# Nanobody variants against an Enterococcus immunoglobulin-like domain-containing protein

Target sequence: MYNGVESVVTEKEYTAIIEAKILTVDEYVPGTSTWVTGTYQGTLVEKVGLYINGEHIYSVPIDQADPPNFKYYRKGLLATDVVKVYIADKDDKELDQADVPIKQE

Starting nanobody, numbered sequentially along the chain: QVQLVESGGGLVQAGDSLRLSCAASGRTSDIIAVAWFRQAPGKEREFVAAILWVVETTYYADSVRGRFTISKDNAKNTVNLRMNSLKSEDTAIYYCAAATRPLNGKKWEPSKYDYWGQGTQVTVSS

All complexes here are modeled, and the binding outcomes drawn from them are predictions, not measurements.

## The binder loops along target Ile18 to Asp26

The first variant combines p.Val54Leu and p.Lys107His, and predicted affinity falls sharply. In the starting design, binder Val54 rests against target Ile18 and Gln41, while binder Lys107 forms a salt bridge with target Asp26. The variant has no reliable modeled placement, so the effects of added bulk and lost charge cannot be separated.

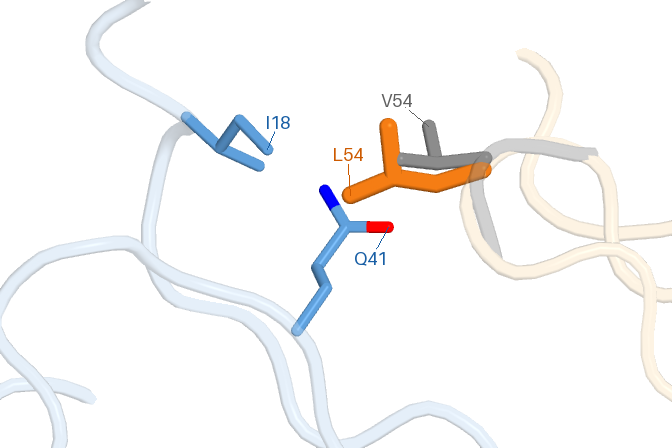
The p.Val54Leu mutation overlaid on the earlier pose, with the old side chain gray, the new one orange, and target Ile18 and Gln41 blue. Here and below, any dashes link polar atoms that lie close in one sampled model; the description keeps to bonds found in a majority of the models.

Together, p.Ile32Met, p.Pro102Ser and p.Leu103Val are predicted to be very damaging. Binder Ile32 originally contacts target Leu23, and the backbone of binder Leu103 hydrogen-bonds to target Leu23 and Val25. Replacing the neighboring proline may loosen this pairing, but no dependable complex emerges to show it.

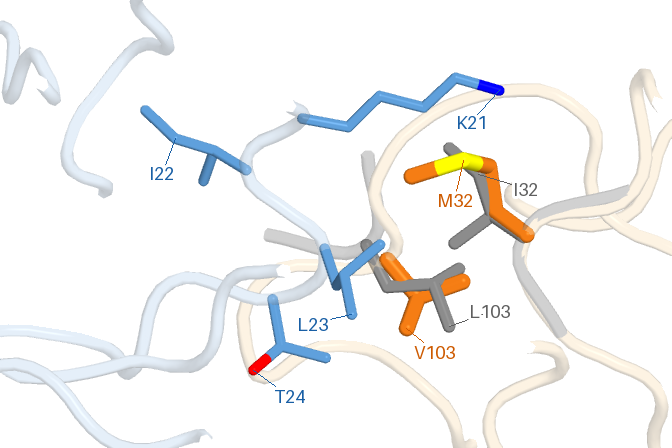
Overlay of p.Leu103Val and p.Ile32Met on the earlier pose, along target Lys21 to Thr24.

With p.Asn104Thr, the design comes out ahead in the prediction and becomes the running best. Threonine keeps asparagine's contacts with target Val25 and Pro101, and its methyl group may suit these nonpolar neighbors better. Elsewhere, binder Ser29 gains a backbone hydrogen bond to target Lys21, while binder Leu103 loses contact with target Thr24.

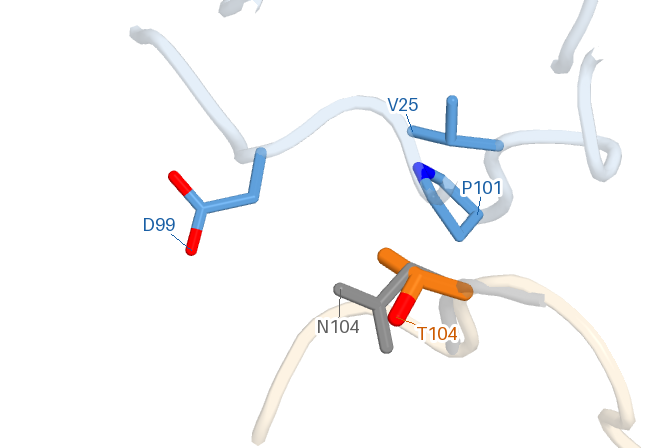
The p.Asn104Thr mutation beside target Val25, Asp99 and Pro101.

Adding p.Glu56Gly and p.Gly105Arg is predicted to be advantageous, and both are carried forward. Binder position 105 trades a backbone hydrogen bond with target Val25 for a salt bridge to target Asp26, a hydrogen bond to target Asn69 and packing against target Thr24. Binder Thr104 now hydrogen-bonds to the target Val25 backbone. Position 56 has no persistent contact either way, which suggests arginine is responsible, although neither mutation is tested alone.

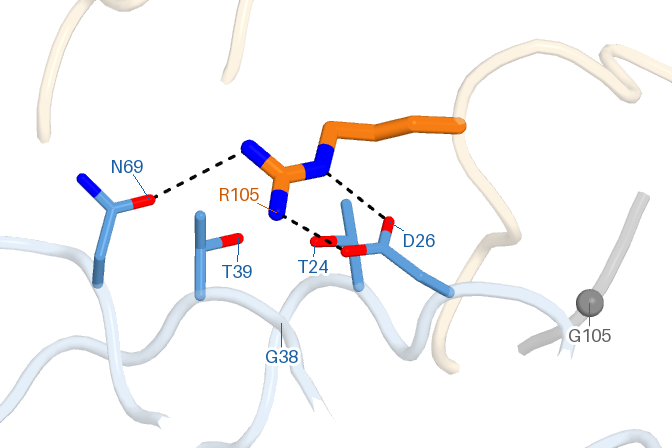
The p.Gly105Arg mutation near target Thr24, Asp26 and Asn69, with the old binder overlaid on the new pose.

## CDR3 and its neighbors around target Val25

The variant with p.Pro102Val and p.Thr104Leu is far inferior by the score. Binder Val102 retains proline's contacts with target Ile22 and Ala98 and adds target Leu23. Binder Leu104 lies against target Val25 and Pro101 but lacks threonine's hydrogen bond. That loss may matter here, even though binder Arg105 gains a backbone bond to target Val25.

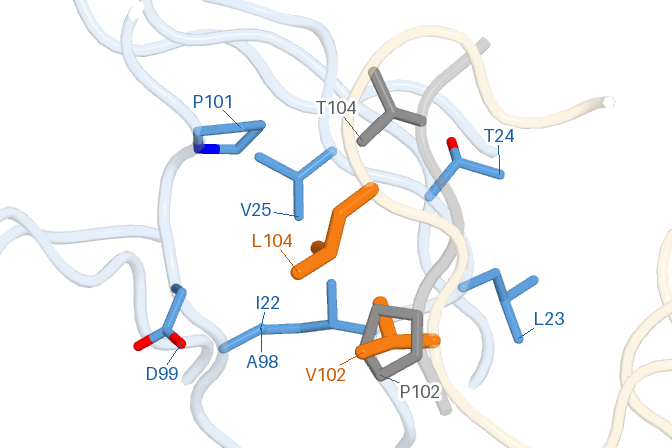
Mutations p.Thr104Leu and p.Pro102Val among target Ile22, Val25, Ala98 and Pro101.

Predicted affinity falls with p.Ile31Tyr, p.Thr57Leu and p.Arg105Tyr. Binder position 31 stays at the fringe, and binder Leu57 gains contact with target Pro68. Uncharged binder Tyr105, however, only grazes target Val25 and Asp26. Losing arginine's salt bridge, hydrogen bond and packing with little in return is a plausible cause.

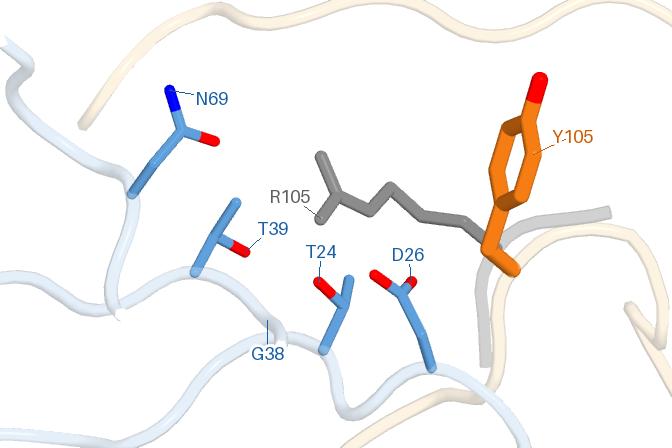
The p.Arg105Tyr mutation near target Thr24, Asp26 and Asn69.

On its own, p.Thr104Leu is predicted to be very harmful. Leucine keeps only the contact with target Glu27, giving up the hydrogen bond to target Val25 and packing against target Asp26 and Pro101. Binder Lys107 also loses a salt bridge to target Glu27. This version of the loop appears to depend on threonine to seat it.

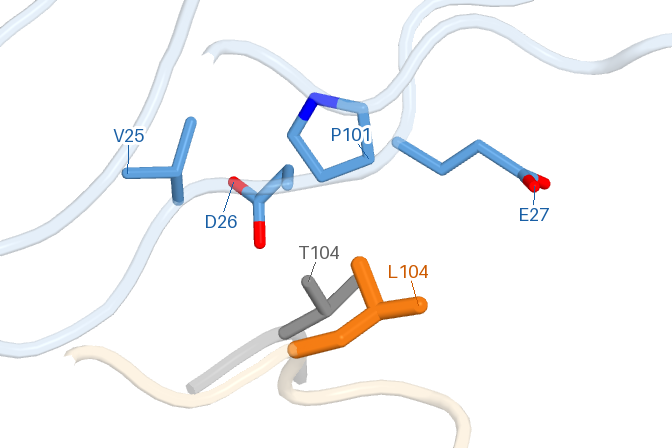
The p.Thr104Leu mutation beside target Val25, Asp26, Glu27 and Pro101.

Combining p.Val54Thr, p.Tyr59Thr and p.Pro102Leu puts the design far behind in the prediction. Binder Tyr59 only brushes target Thr39, whereas binder Val54 and Pro102 sit against target Ile18 and Ile22, respectively. Added polarity at 54 or lost rigidity at 102 could hurt, but the variant's placement is too uncertain to tell.

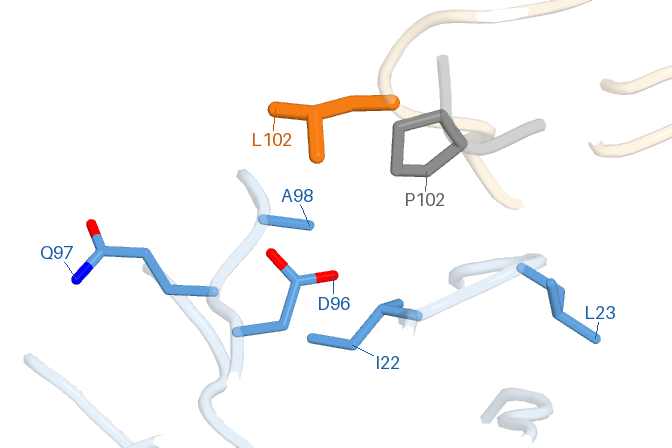
Overlay of p.Pro102Leu on the earlier pose, near target Ile22, Leu23 and Ala98.

## CDR1 and CDR3 along the target Lys21 strand

The pair p.Ser29Phe and p.Asp30Phe lowers predicted affinity steeply. Binder Phe29 keeps the backbone hydrogen bond to target Lys21 and reaches target Glu19, while binder Phe30 hardly engages. Binder Pro102 loses contact with target Ile22. These small shifts do not explain so large a drop, though aromatic rings may be ill suited to this charged edge.

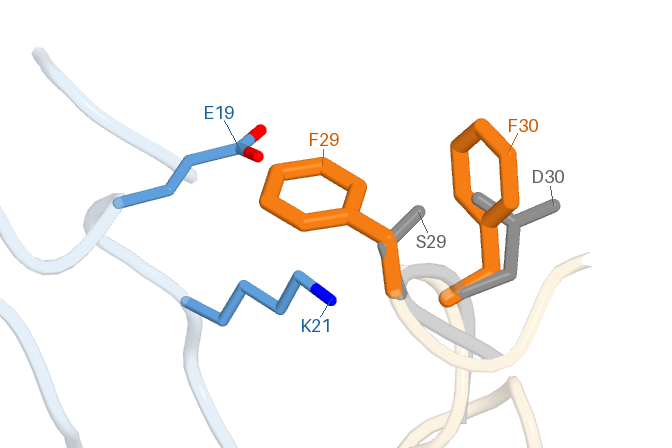
Mutations p.Ser29Phe and p.Asp30Phe beside target Glu19 and Lys21.

A variant carrying p.Ile32Met and p.Leu103Val is inferior by the score. Binder Met32 contacts target Lys21 as well as Leu23, and binder Val103 preserves the backbone pairing. Binder Thr104 loses contact with target Pro101, perhaps reflecting a shifted loop, but neither mutation can be singled out.

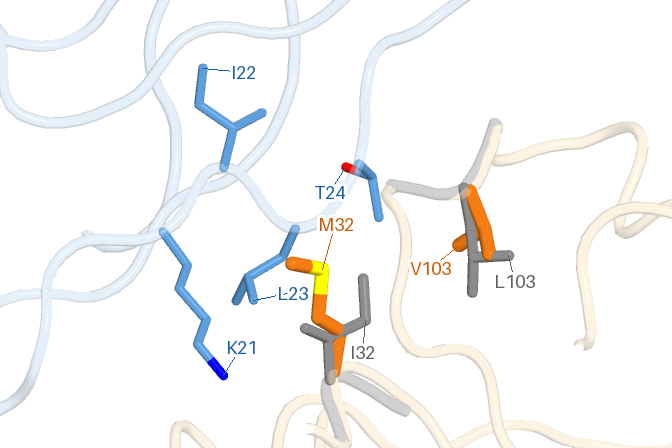
Mutations p.Leu103Val and p.Ile32Met along target Lys21 to Thr24.

Introducing p.Pro102Asp and p.Thr104Asp is predicted to be severely damaging. In the running best, binder Pro102 meets nonpolar target Ile22 and Ala98, and binder Thr104 lies by acidic target Asp26 and Glu27. Negative charge probably suits neither setting, although the variant yields no trustworthy complex.

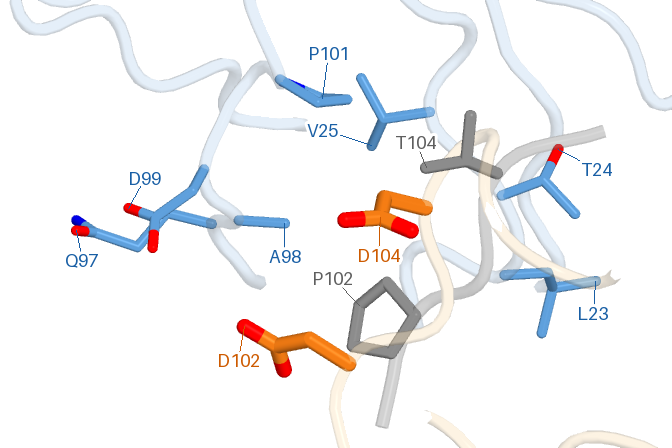
Overlay of p.Thr104Asp and p.Pro102Asp on the earlier pose, near target Val25, Ala98 and Asp99.

With p.Leu103Phe and p.Arg105Phe, predicted affinity falls a long way, and the binding geometry is unresolved. Phenylalanine cannot reproduce the salt bridge from binder Arg105 to target Asp26. A ring at binder position 103 might also crowd the backbone pairing with target Leu23 and Val25.

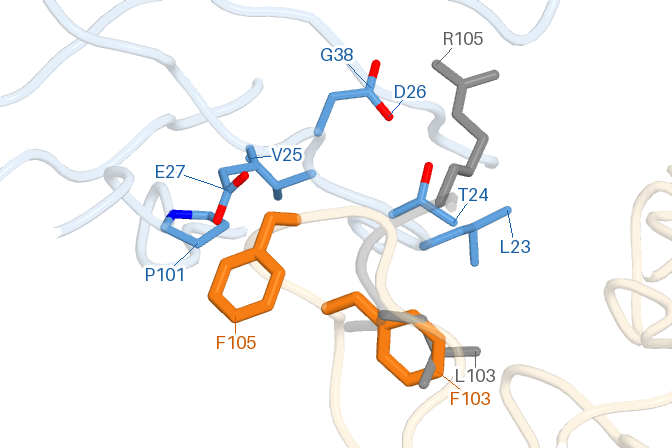
Overlay of p.Arg105Phe and p.Leu103Phe on the earlier pose, along target Leu23 to Glu27.

## CDR2 around target Leu23

The combination of p.Ser29Met, p.Leu52Trp and p.Val55Ser comes out far behind in the prediction. Binder Leu52 and Val55 both cover target Leu23 in the running best, while binder Ser29 makes a backbone hydrogen bond to target Lys21. Tryptophan may be too large and serine too polar for the leucine patch, but there is no reliable placement to check.

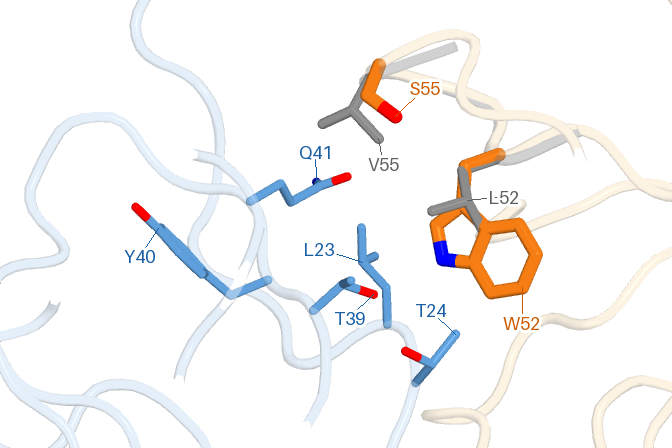
Overlay of p.Leu52Trp and p.Val55Ser on the earlier pose, near target Leu23, Thr39 and Gln41.

The single mutation p.Val55Asn is predicted to be strongly harmful. Where valine presses against target Leu23, asparagine only skims target Leu23 and Pro68, and binder Val54 loses target Ile18. A polar amide seems a poor substitute in this hydrophobic cluster.

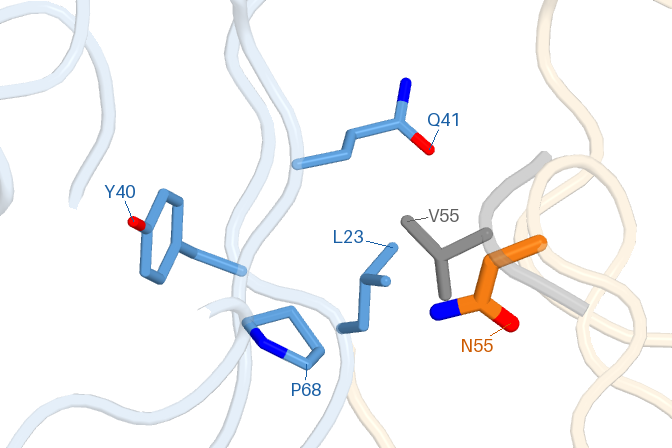
The p.Val55Asn mutation among target Leu23, Tyr40, Gln41 and Pro68.

By the score, p.Leu52Arg is greatly inferior. It replaces a nonpolar partner of target Leu23 with a long, charged side chain. No convincing complex results, possibly because burying that charge is costly.

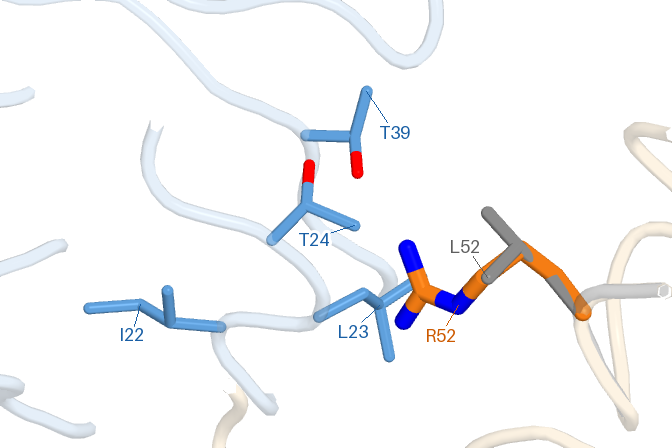
Overlay of p.Leu52Arg on the earlier pose, near target Leu23, Thr24 and Thr39.

## The surface spanning target Ile18, Pro68 and Pro101

Predicted affinity drops heavily with p.Ile32Leu, p.Pro102Met and p.Thr104Leu. These alter the binder's partners for target Leu23, Ile22 and Val25, respectively, and the new contacts cannot be assigned. Since p.Thr104Leu alone is predicted to be very harmful in this background, it may be sufficient explanation.

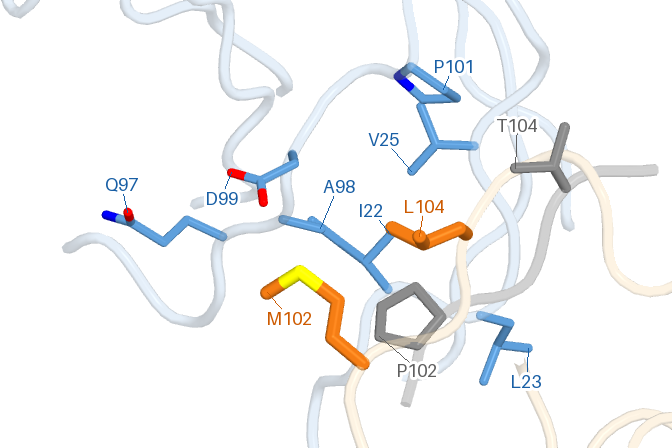
Overlay of p.Thr104Leu and p.Pro102Met on the earlier pose, near target Ile22, Val25 and Pro101.

The variant with p.Ile31Leu, p.Leu52Ala and p.Val54Ala is predicted to be highly damaging. Binder Ile31 is peripheral, but the alanines shorten side chains that reach target Leu23, Ile18 and Gln41. Lost packing is a reasonable inference, though the variant finds no well-defined position on the target.

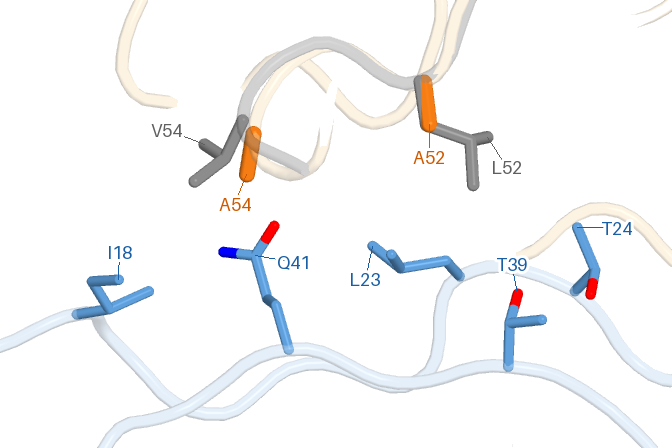
Overlay of p.Leu52Ala and p.Val54Ala on the earlier pose, near target Ile18, Leu23 and Gln41.

With p.Thr104Arg, the design falls far behind in the prediction and cannot be placed reliably. Although target Asp26 and Glu27 offer complementary charge, arginine may not fit where compact threonine hydrogen-bonds to target Val25.

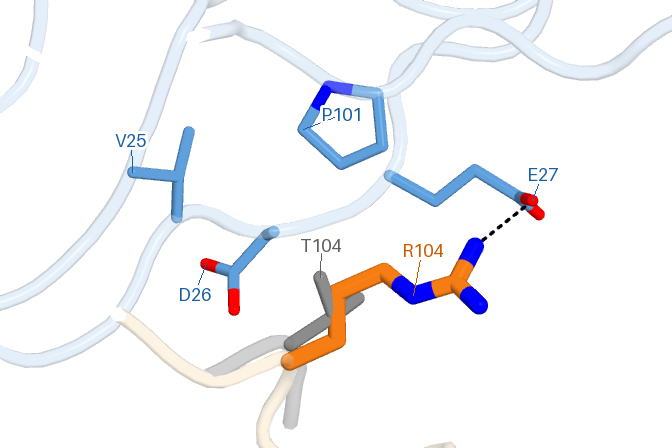
Overlay of p.Thr104Arg on the earlier pose, near target Val25, Asp26 and Glu27.

Combining p.Thr57Pro, p.Thr104Leu and p.Arg105Gly raises predicted affinity, and all three enter the running best. Binder Pro57 settles against target Pro68, which threonine only grazed. Binder Gly105 gives up arginine's contacts but restores the backbone hydrogen bond to target Val25, and binder Leu104 covers target Val25 and Pro101. Binder Leu52 shifts from target Leu23 to Thr39, binder Leu103 regains target Thr24, and binder Pro102 loses its packing.

Leucine at 104 fares badly in every variant that retains binder Arg105. Glycine may let the loop accommodate it, although the contribution of binder Pro57 cannot be separated.

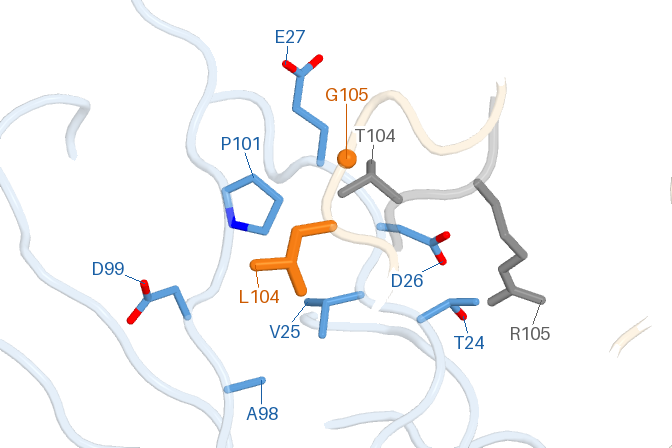
Mutations p.Thr104Leu and p.Arg105Gly beside target Val25, Asp26 and Pro101.

## The whole interface

This last variant is the best overall and is far superior to the start by the score. It carries p.Glu56Gly, p.Thr57Pro and p.Asn104Leu, with position 105 back at glycine.

Final nanobody: QVQLVESGGGLVQAGDSLRLSCAASGRTSDIIAVAWFRQAPGKEREFVAAILWVVGPTYYADSVRGRFTISKDNAKNTVNLRMNSLKSEDTAIYYCAAATRPLLGKKWEPSKYDYWGQGTQVTVSS

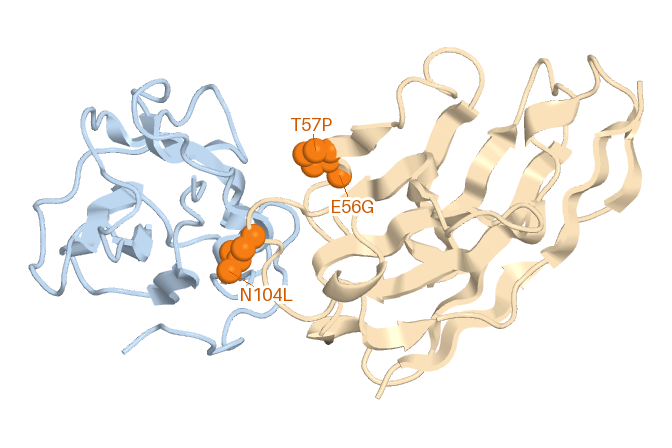
The final complex, with the target pale blue, the binder pale orange and side chains that differ from the start as orange spheres.

The predictions favor a binder that pairs its CDR3 backbone with the target strand, through binder Leu103 to target Leu23 and Val25, and binder Gly105 to target Val25. Binder positions 104 and 105 are best chosen together: threonine with arginine offers polar contacts, while leucine with glycine, accompanied by Pro57 against target Pro68, does better still.

Around that pairing, the predictions favor medium-sized nonpolar side chains: binder Ile32 and Val55 on target Leu23, binder Val54 on target Ile18 and Gln41, and binder Leu52 by target Thr39. At the edges, binder Lys107 supplies a positive charge for target Asp26, and binder Ser29 makes a backbone hydrogen bond to target Lys21.

Single mutations argue against asparagine at binder position 55, arginine at 52 or 104, and leucine at 104 beside Arg105. Combined mutations argue, less conclusively, against replacing binder Pro102, trimming CDR2 to alanines, adding acidic residues at 102 and 104, or placing aromatic rings at 29, 30, 52, 103 or 105.